Engineer: What surface does the binder cover on our target, 6-carboxy-5,6,7,8-tetrahydropterin synthase?

Analyst: A patch of short strand segments and neighbouring loops, with a bit of helix at one side. The structures and binding outcomes we discuss are all computed, not measured.

Engineer: The target sequence is: MYELEKTFHFEAGHVLEYHDGKCRGPHGHSYTLTVKIRSNTLIASGPKMNMVQDFSDISAIVKPMIEKHLDHKWLNDSLNTKTPTTEVIVKWIYDYLEPRLPLLYSICISETASSKVTYTRS

The starting design, a 64-residue minibinder, is: QETLEERKEYFKKKMELLEYLRKNGIRGRSEFFVENGRHYFYYFYDNRVYKYYINKDFEIILVR

In silico complex, binder last:
């Protein structure tokens, strides 16, 4: 089993309109996005022979999604939700990428160095 | 109380500050929040924290 990992970054803001406590006001972060791909097989021939998937091809799919929907965005609007929690964000990204990256295993989002939310579909 | 439009204007100013820092080669990590009615923008670069706030006139102020 091979696993590929590519890390991306974006900046975004949001508000959690129905939450109480410390997360109630406008809030934002530099996010770290980690995309994991898994396969038992390698490409059999051609210029990408013996790769699972070229990292440049992964980037070519993920970066346009980030630019269009996430980076420098107010996530309440761009994700069409009143509660863009890290869990909502990570699942939205997974659902977006799944049909475009057939080997997708998991999506991980981090707002800080000390906390991460990972989503995978078993 | 802040309106939704005011919240988005503060967000816009925070993104402008971020782009300014990045254009000048200062590529770090940002965090922004509201505390006691004031809009803060923290920028983590080179093991330091650069602190700004955005006032009611939407001016960016460096905290020294």
């Amino acid at each position: 089993m091979y696993e590929l990992e590519k890390t991306f970054h974006f900046e975004a803001g949001h508000v959690l309109e129905y939450h109480d406590g410390k997360c109630r006001g406008p809030h934002g972060h530099s996010y770290t996005l980690t995309v994991k791909i898994r396969s038992n097989t390698l490409i059999a021939s051609g210029p990408k022979m013996n790769m699972v998937q070229d990292f440049s091809d992964i980037s070519a799919i993920v970066k346009p999604m980030i630019e269009k929907h996430l980076d420098h965005k107010w996530l309440n609007d761009s994700l069409n939700t009143k509660t863009p929690t890290t869990e909502v964000i990570v699942k939205w990204i997974y659902d977006y990428l799944e049909p475009r990256l057939p080997l997708l295993y998991s999506i991980c989002i981090s707002e800080t160095a000390s906390s991460k939310v990972t989503y995978t579909r078993s | 109380q802040e309106t939704l439009e005011e919240r988005k204007e503060y967000f816009k100013k925070k993104m402008e500050l971020l782009e300014y820092l990045r254009k000048n080669g200062i590529r770090g990590r940002s965090e922004f929040f509201v505390e006691n009615g004031r809009h803060y923008f923290y920028y983590f670069y080179d093991n330091r924290v650069y602190k700004y706030y955005i006032n009611k006139d939407f001016e960016i102020i460096l905290v020294r």

What does the mutation E19N, in the binder's first helix, do?

Analyst: Predicted affinity is essentially unchanged. Neither the starting design nor this variant docks convincingly, so there are no contacts to compare. The starting design remains the parent, on which the next variant is built.

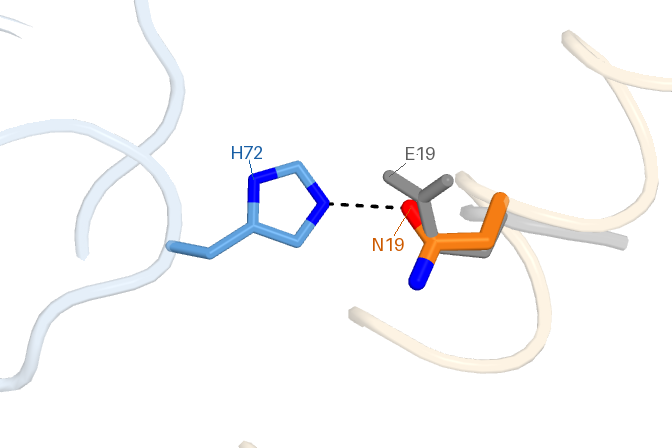
E19N near target H72, with the old side chain in gray, the new one in orange and the target in blue. These views use one predicted model apiece and draw its polar contacts as dashes; the text goes by what most predictions agree on, which may be fewer bonds.

Engineer: And S30F, in the binder's first strand?

Analyst: Predicted affinity is higher, and this becomes the parent. A well-defined complex appears, with F30 against target E11, G28, H29 and S30. Its backbone hydrogen-bonds to target S30, including a backbone-to-backbone bond like those between paired strands. The ring probably supplies enough buried surface to anchor that pairing.

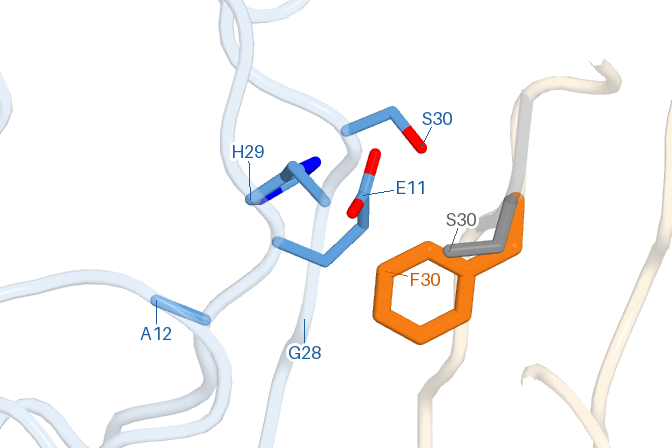
S30F with target E11, G28, H29 and S30.

Engineer: What about F32W, two residues along?

Analyst: Predicted affinity is much lower. F32 lies against target G13, P26, H27 and G28, with a backbone hydrogen bond to G28. With tryptophan there is no reliable placement, perhaps because the double ring is too bulky to let the backbones meet.

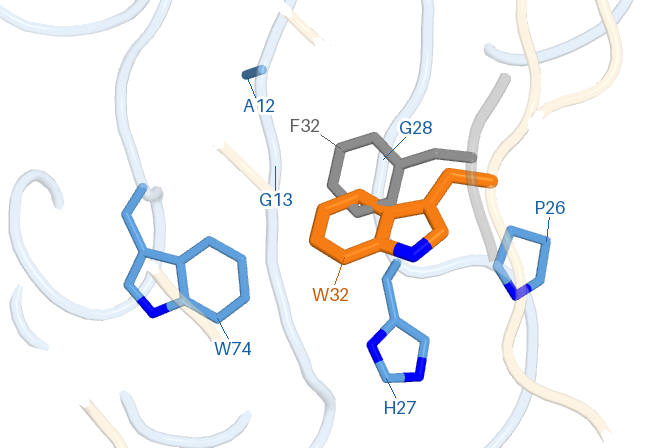
F32W with target G13, P26, H27 and G28.

Engineer: Suppose we combine F11Y and F32Y.

Analyst: That variant has far lower predicted affinity and no convincing complex. The parent's F11, in the first helix, nestles among target A12, G13, H72, K73 and W74, while F32 covers the G28 region. Either added hydroxyl could be hard to bury, but we can't separate their effects.

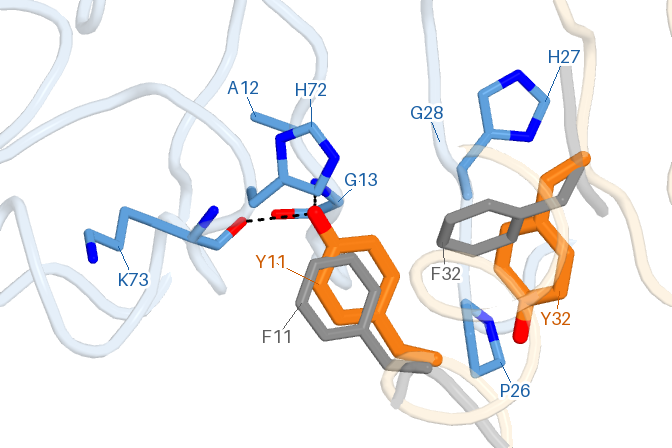
F11Y and F32Y with target A12, G13, G28 and H72.

Engineer: How does R29H fare, in the first strand?

Analyst: Predicted affinity is lower. R29 hydrogen-bonds to target T32 and to the backbone of target S30 and E111. Histidine keeps only the packing against S30, presumably lacking the reach for those bonds.

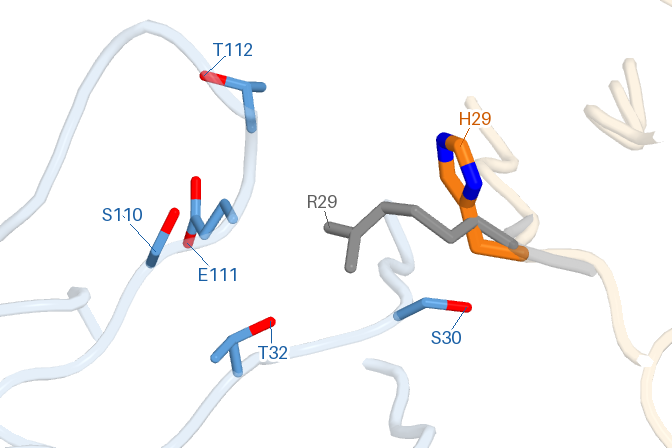
R29H with target S30, T32 and E111.

Engineer: What about F11Q together with the loop mutation R27L?

Analyst: The pair gives much lower predicted affinity, and the binder no longer settles in one place. R27 only grazes target H9 and E11, whereas F11 is well packed. That makes losing the ring the likelier cause, though neither mutation is tested alone.

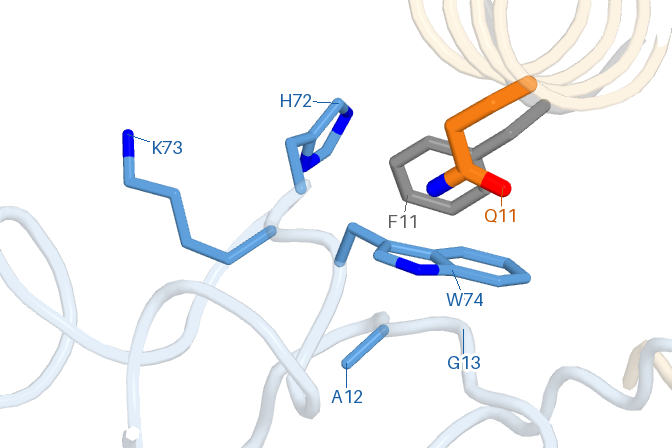
F11Q, with the variant laid onto the parent's pose, beside target A12, G13, H72, K73 and W74.

Engineer: And E19D with F32M?

Analyst: Predicted affinity is higher, so both carry forward. D19 keeps the hydrogen bond to target H72 while giving up the glutamate's packing. M32 keeps the backbone bond to target G28 and packs on H27 and G28, but no longer on G13 or P26. Elsewhere, binder K8 now meets target W74, and binder E31 packs and hydrogen-bonds with target H29. Smaller or more flexible side chains may let the binder settle better, but the credit belongs to the pair.

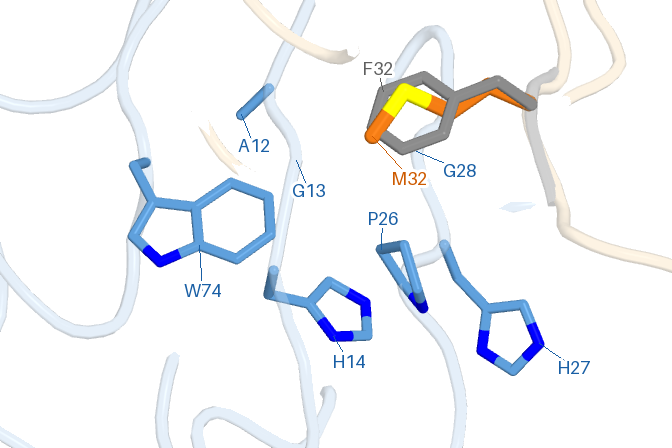
F32M with target G13, P26, H27 and G28.

Engineer: What does R22Y do in the first helix?

Analyst: It leaves predicted affinity far lower. R22 forms a salt bridge with target E11. Tyrosine still hydrogen-bonds to that glutamate and packs against it, but a neutral ring seems a poor substitute for the charge pair.

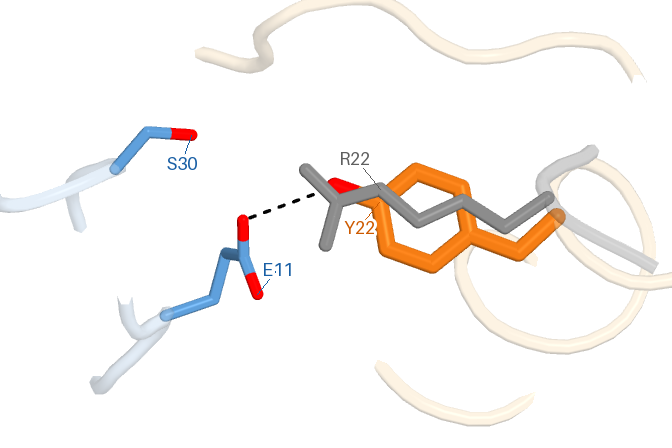
R22Y with target E11 and S30.

Engineer: How about L4I, near the start of that helix?

Analyst: Much lower predicted affinity. L4 only brushes target W74 here, and isoleucine brushes V15, E17 and W74, while binder R7 gains packing on target C23. These contacts don't explain the loss. Isoleucine's branching close to the backbone may suit the helix less well.

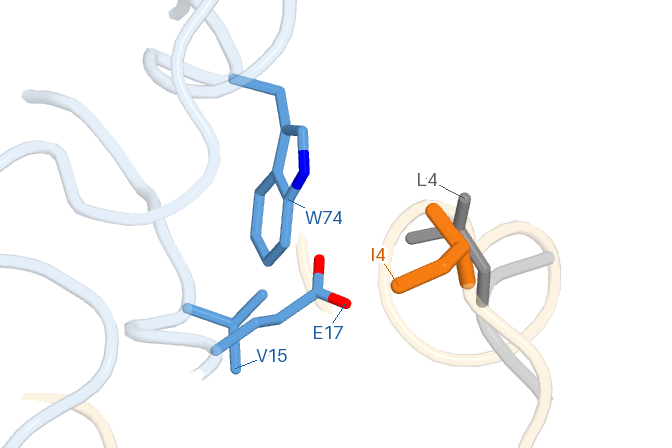
L4I with target V15, E17 and W74.

Engineer: And R22K?

Analyst: Predicted affinity is far lower, although lysine keeps the salt bridge to target E11. The contacts offer no explanation, so retaining a charge pair is no guarantee.

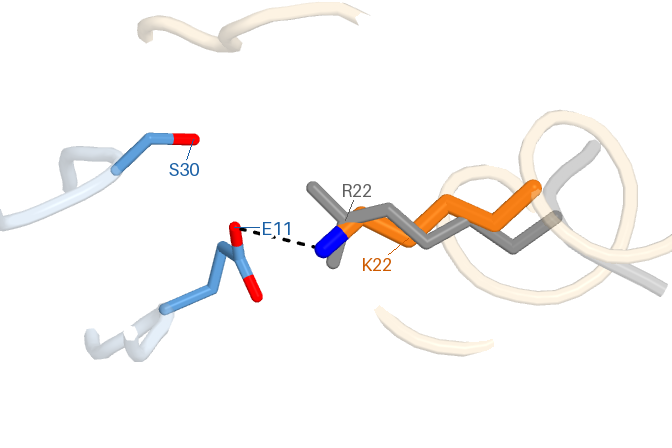
R22K with target E11 and S30.

Engineer: What happens with E31L, in the first strand?

Analyst: This variant's predicted affinity is much lower. E31 hydrogen-bonds to target H29 and packs against it, while leucine makes no lasting contact. The histidine appears to favor a polar partner.

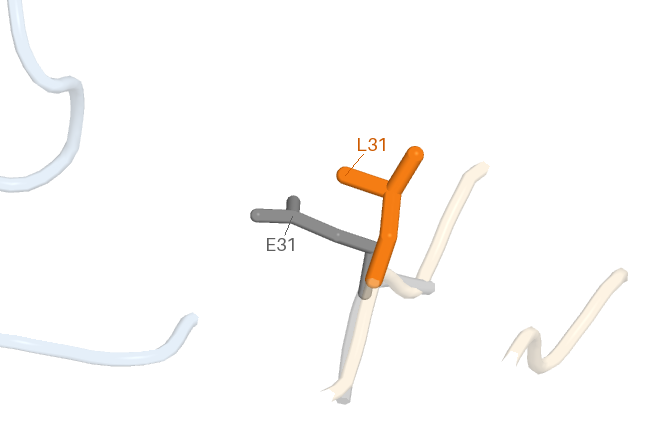
E31L, with the old binder laid onto the new pose and no target residue close enough to draw.

Engineer: What about H39W, in the second strand?

Analyst: Predicted affinity ends up far lower. The histidine just skims target P26. Tryptophan packs on target H27, but binder E31 loses its hold on target H29, and binder V34 loses target P26. The larger ring may lever the first strand away.

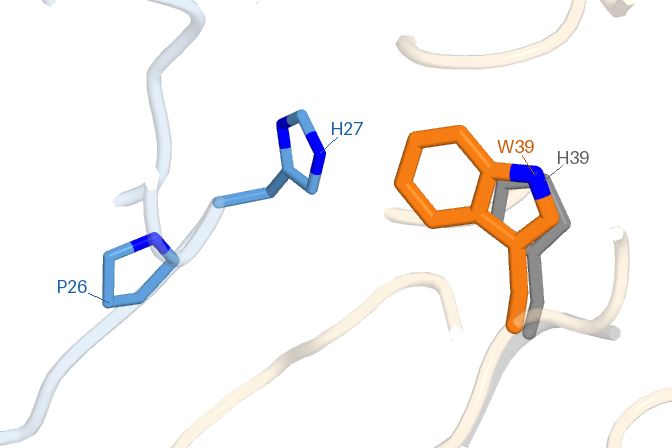
H39W with target P26 and H27.

Engineer: And R29Q?

Analyst: Much lower predicted affinity. In this parent R29 simply packs on target S30, and glutamine does too, although binder E31 stops packing on target H29. That hardly explains so large a loss. Since histidine also does worse, arginine's length or charge may matter.

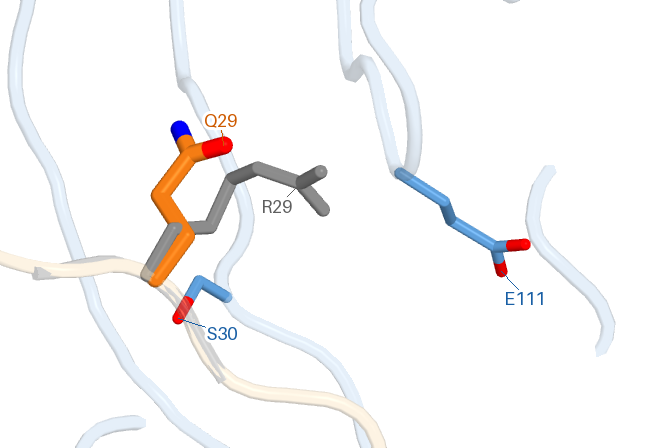
R29Q with target S30 and E111.

Engineer: How do M32N and F33E do together?

Analyst: Predicted affinity is lower. N32 hydrogen-bonds to the backbone of target G28 but lacks methionine's packing, and E33 loses the phenylalanine's light touch on target P26 and H27. The binder shifts: its M15 reaches target E11, but its F30 loses the backbone-to-backbone bond with target S30, and its E31 leaves target H29. Together, the polar replacements seem to loosen the strand pairing.

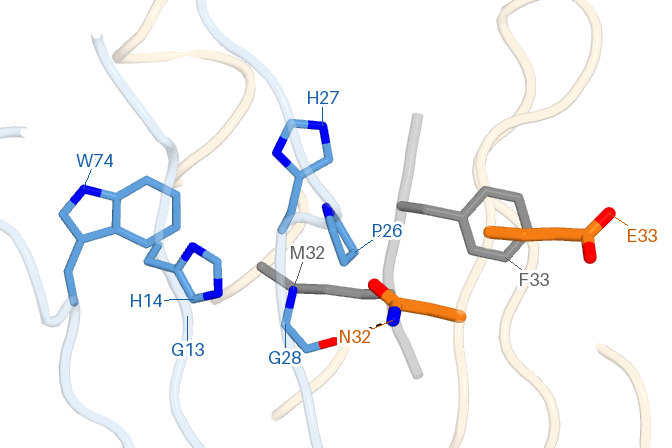
M32N and F33E with target P26, H27 and G28.

Engineer: What does R7M do, in the first helix?

Analyst: It gives higher predicted affinity and becomes the parent. Arginine only grazes target V15, C23 and W74, whereas methionine packs against V15, P26 and W74. Valine, proline and tryptophan form a nonpolar patch, which plausibly suits a flexible, uncharged side chain.

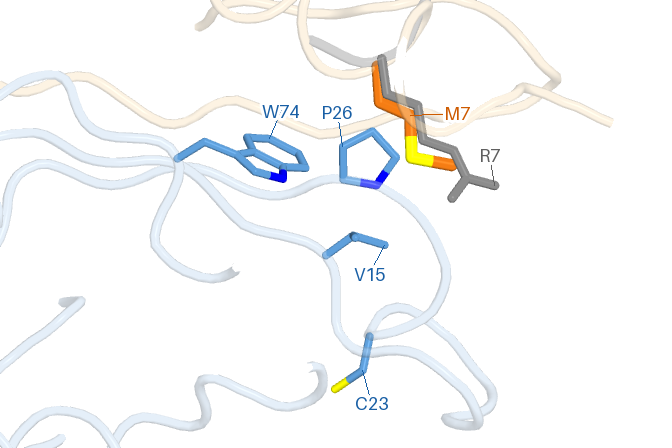
R7M with target V15, C23, P26 and W74.

Engineer: And I60V, in the fourth strand?

Analyst: Predicted affinity stays about level. Neither residue makes steady contact with the target, and the parent stays as it is.

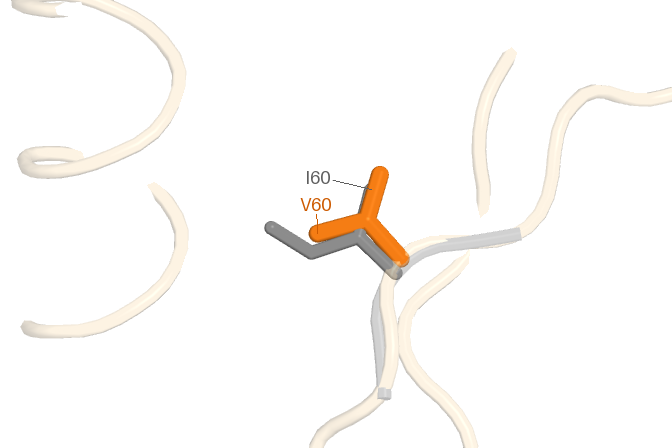
I60V, with no target residue close enough to draw.

Engineer: What about L4I combined with M32W?

Analyst: Predicted affinity is far lower. L4 packs on target W74 in this parent, while isoleucine only brushes it and its neighbours. W32 keeps the backbone bond to target G28 and adds packing on P26 and W74, so touching more residues isn't enough. Isoleucine at 4 and tryptophan at 32 each do badly alone in earlier parents, so either could be responsible.

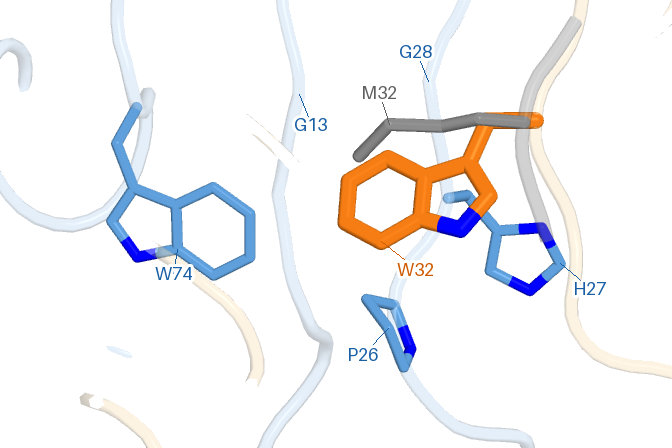
M32W with target P26, H27, G28 and W74.

Engineer: And R22K with Y53E, in the third strand?

Analyst: Predicted affinity is about the same, so the parent is kept. K22 maintains the salt bridge to target E11, and position 53 has no steady target contact either way. Binder D19 gains packing on target H72, while binder F30 loses packing on target S30. R22K alone is costly in the earlier parent, so Y53E or the inherited M7 may compensate, but the contacts don't show how.

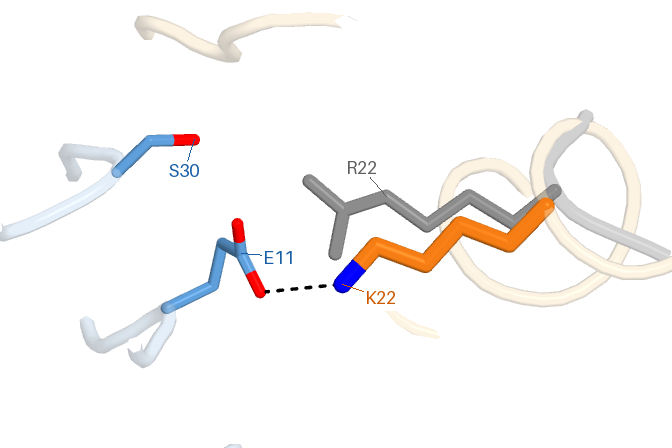
R22K with target E11 and S30.

Engineer: Which design comes out best overall?

Analyst: The one carrying R7M, E19D, S30F and F32M. Its predicted affinity is far higher than the starting design's, and its interface is modelled with confidence.

Its sequence is: QETLEEMKEYFKKKMELLDYLRKNGIRGRFEMFVENGRHYFYYFYDNRVYKYYINKDFEIILVR

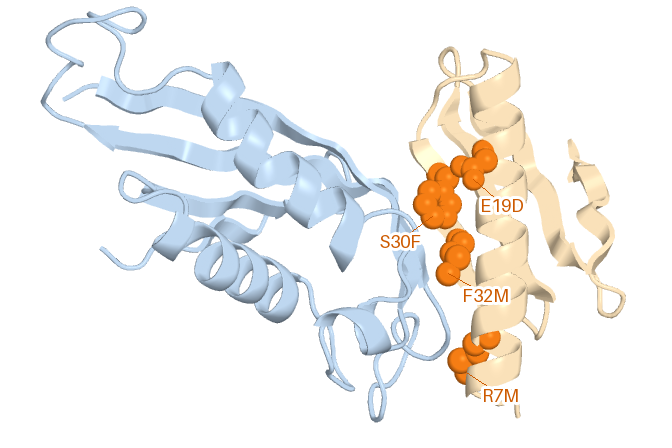
The whole final complex, with the target in pale blue, the binder in pale orange and the side chains that differ from the start as orange spheres.

Engineer: So what does this target want from a binder?

Analyst: The predictions favor a strand and a helix working together. The strand pairs its backbone with target G28 and S30. It wants an aromatic anchor at binder position 30 and a moderately sized nonpolar side chain, such as methionine, at 32. Arginine at 29 lies on target S30, glutamate at 31 hydrogen-bonds to target H29, and valine at 34 covers target P26.

The helix presents nonpolar L4, M7 and F11 to the area around target W74, with M15 on target H72 and L18 on target E11. Its polar contacts pair binder K8 with target D77, binder D19 with target H72, and binder R22 with target E11. Arginine is the safest choice at 22, as lysine holds up in only one setting.

The predictions argue against tryptophan at binder positions 32 and 39, isoleucine at 4, tyrosine at 22, leucine at 31, and histidine or glutamine at 29. More polar side chains at 11 and 32 also look unfavorable, though that evidence comes only from paired mutations. Above all, avoid gaining a local contact at the expense of those that hold the strand against the target.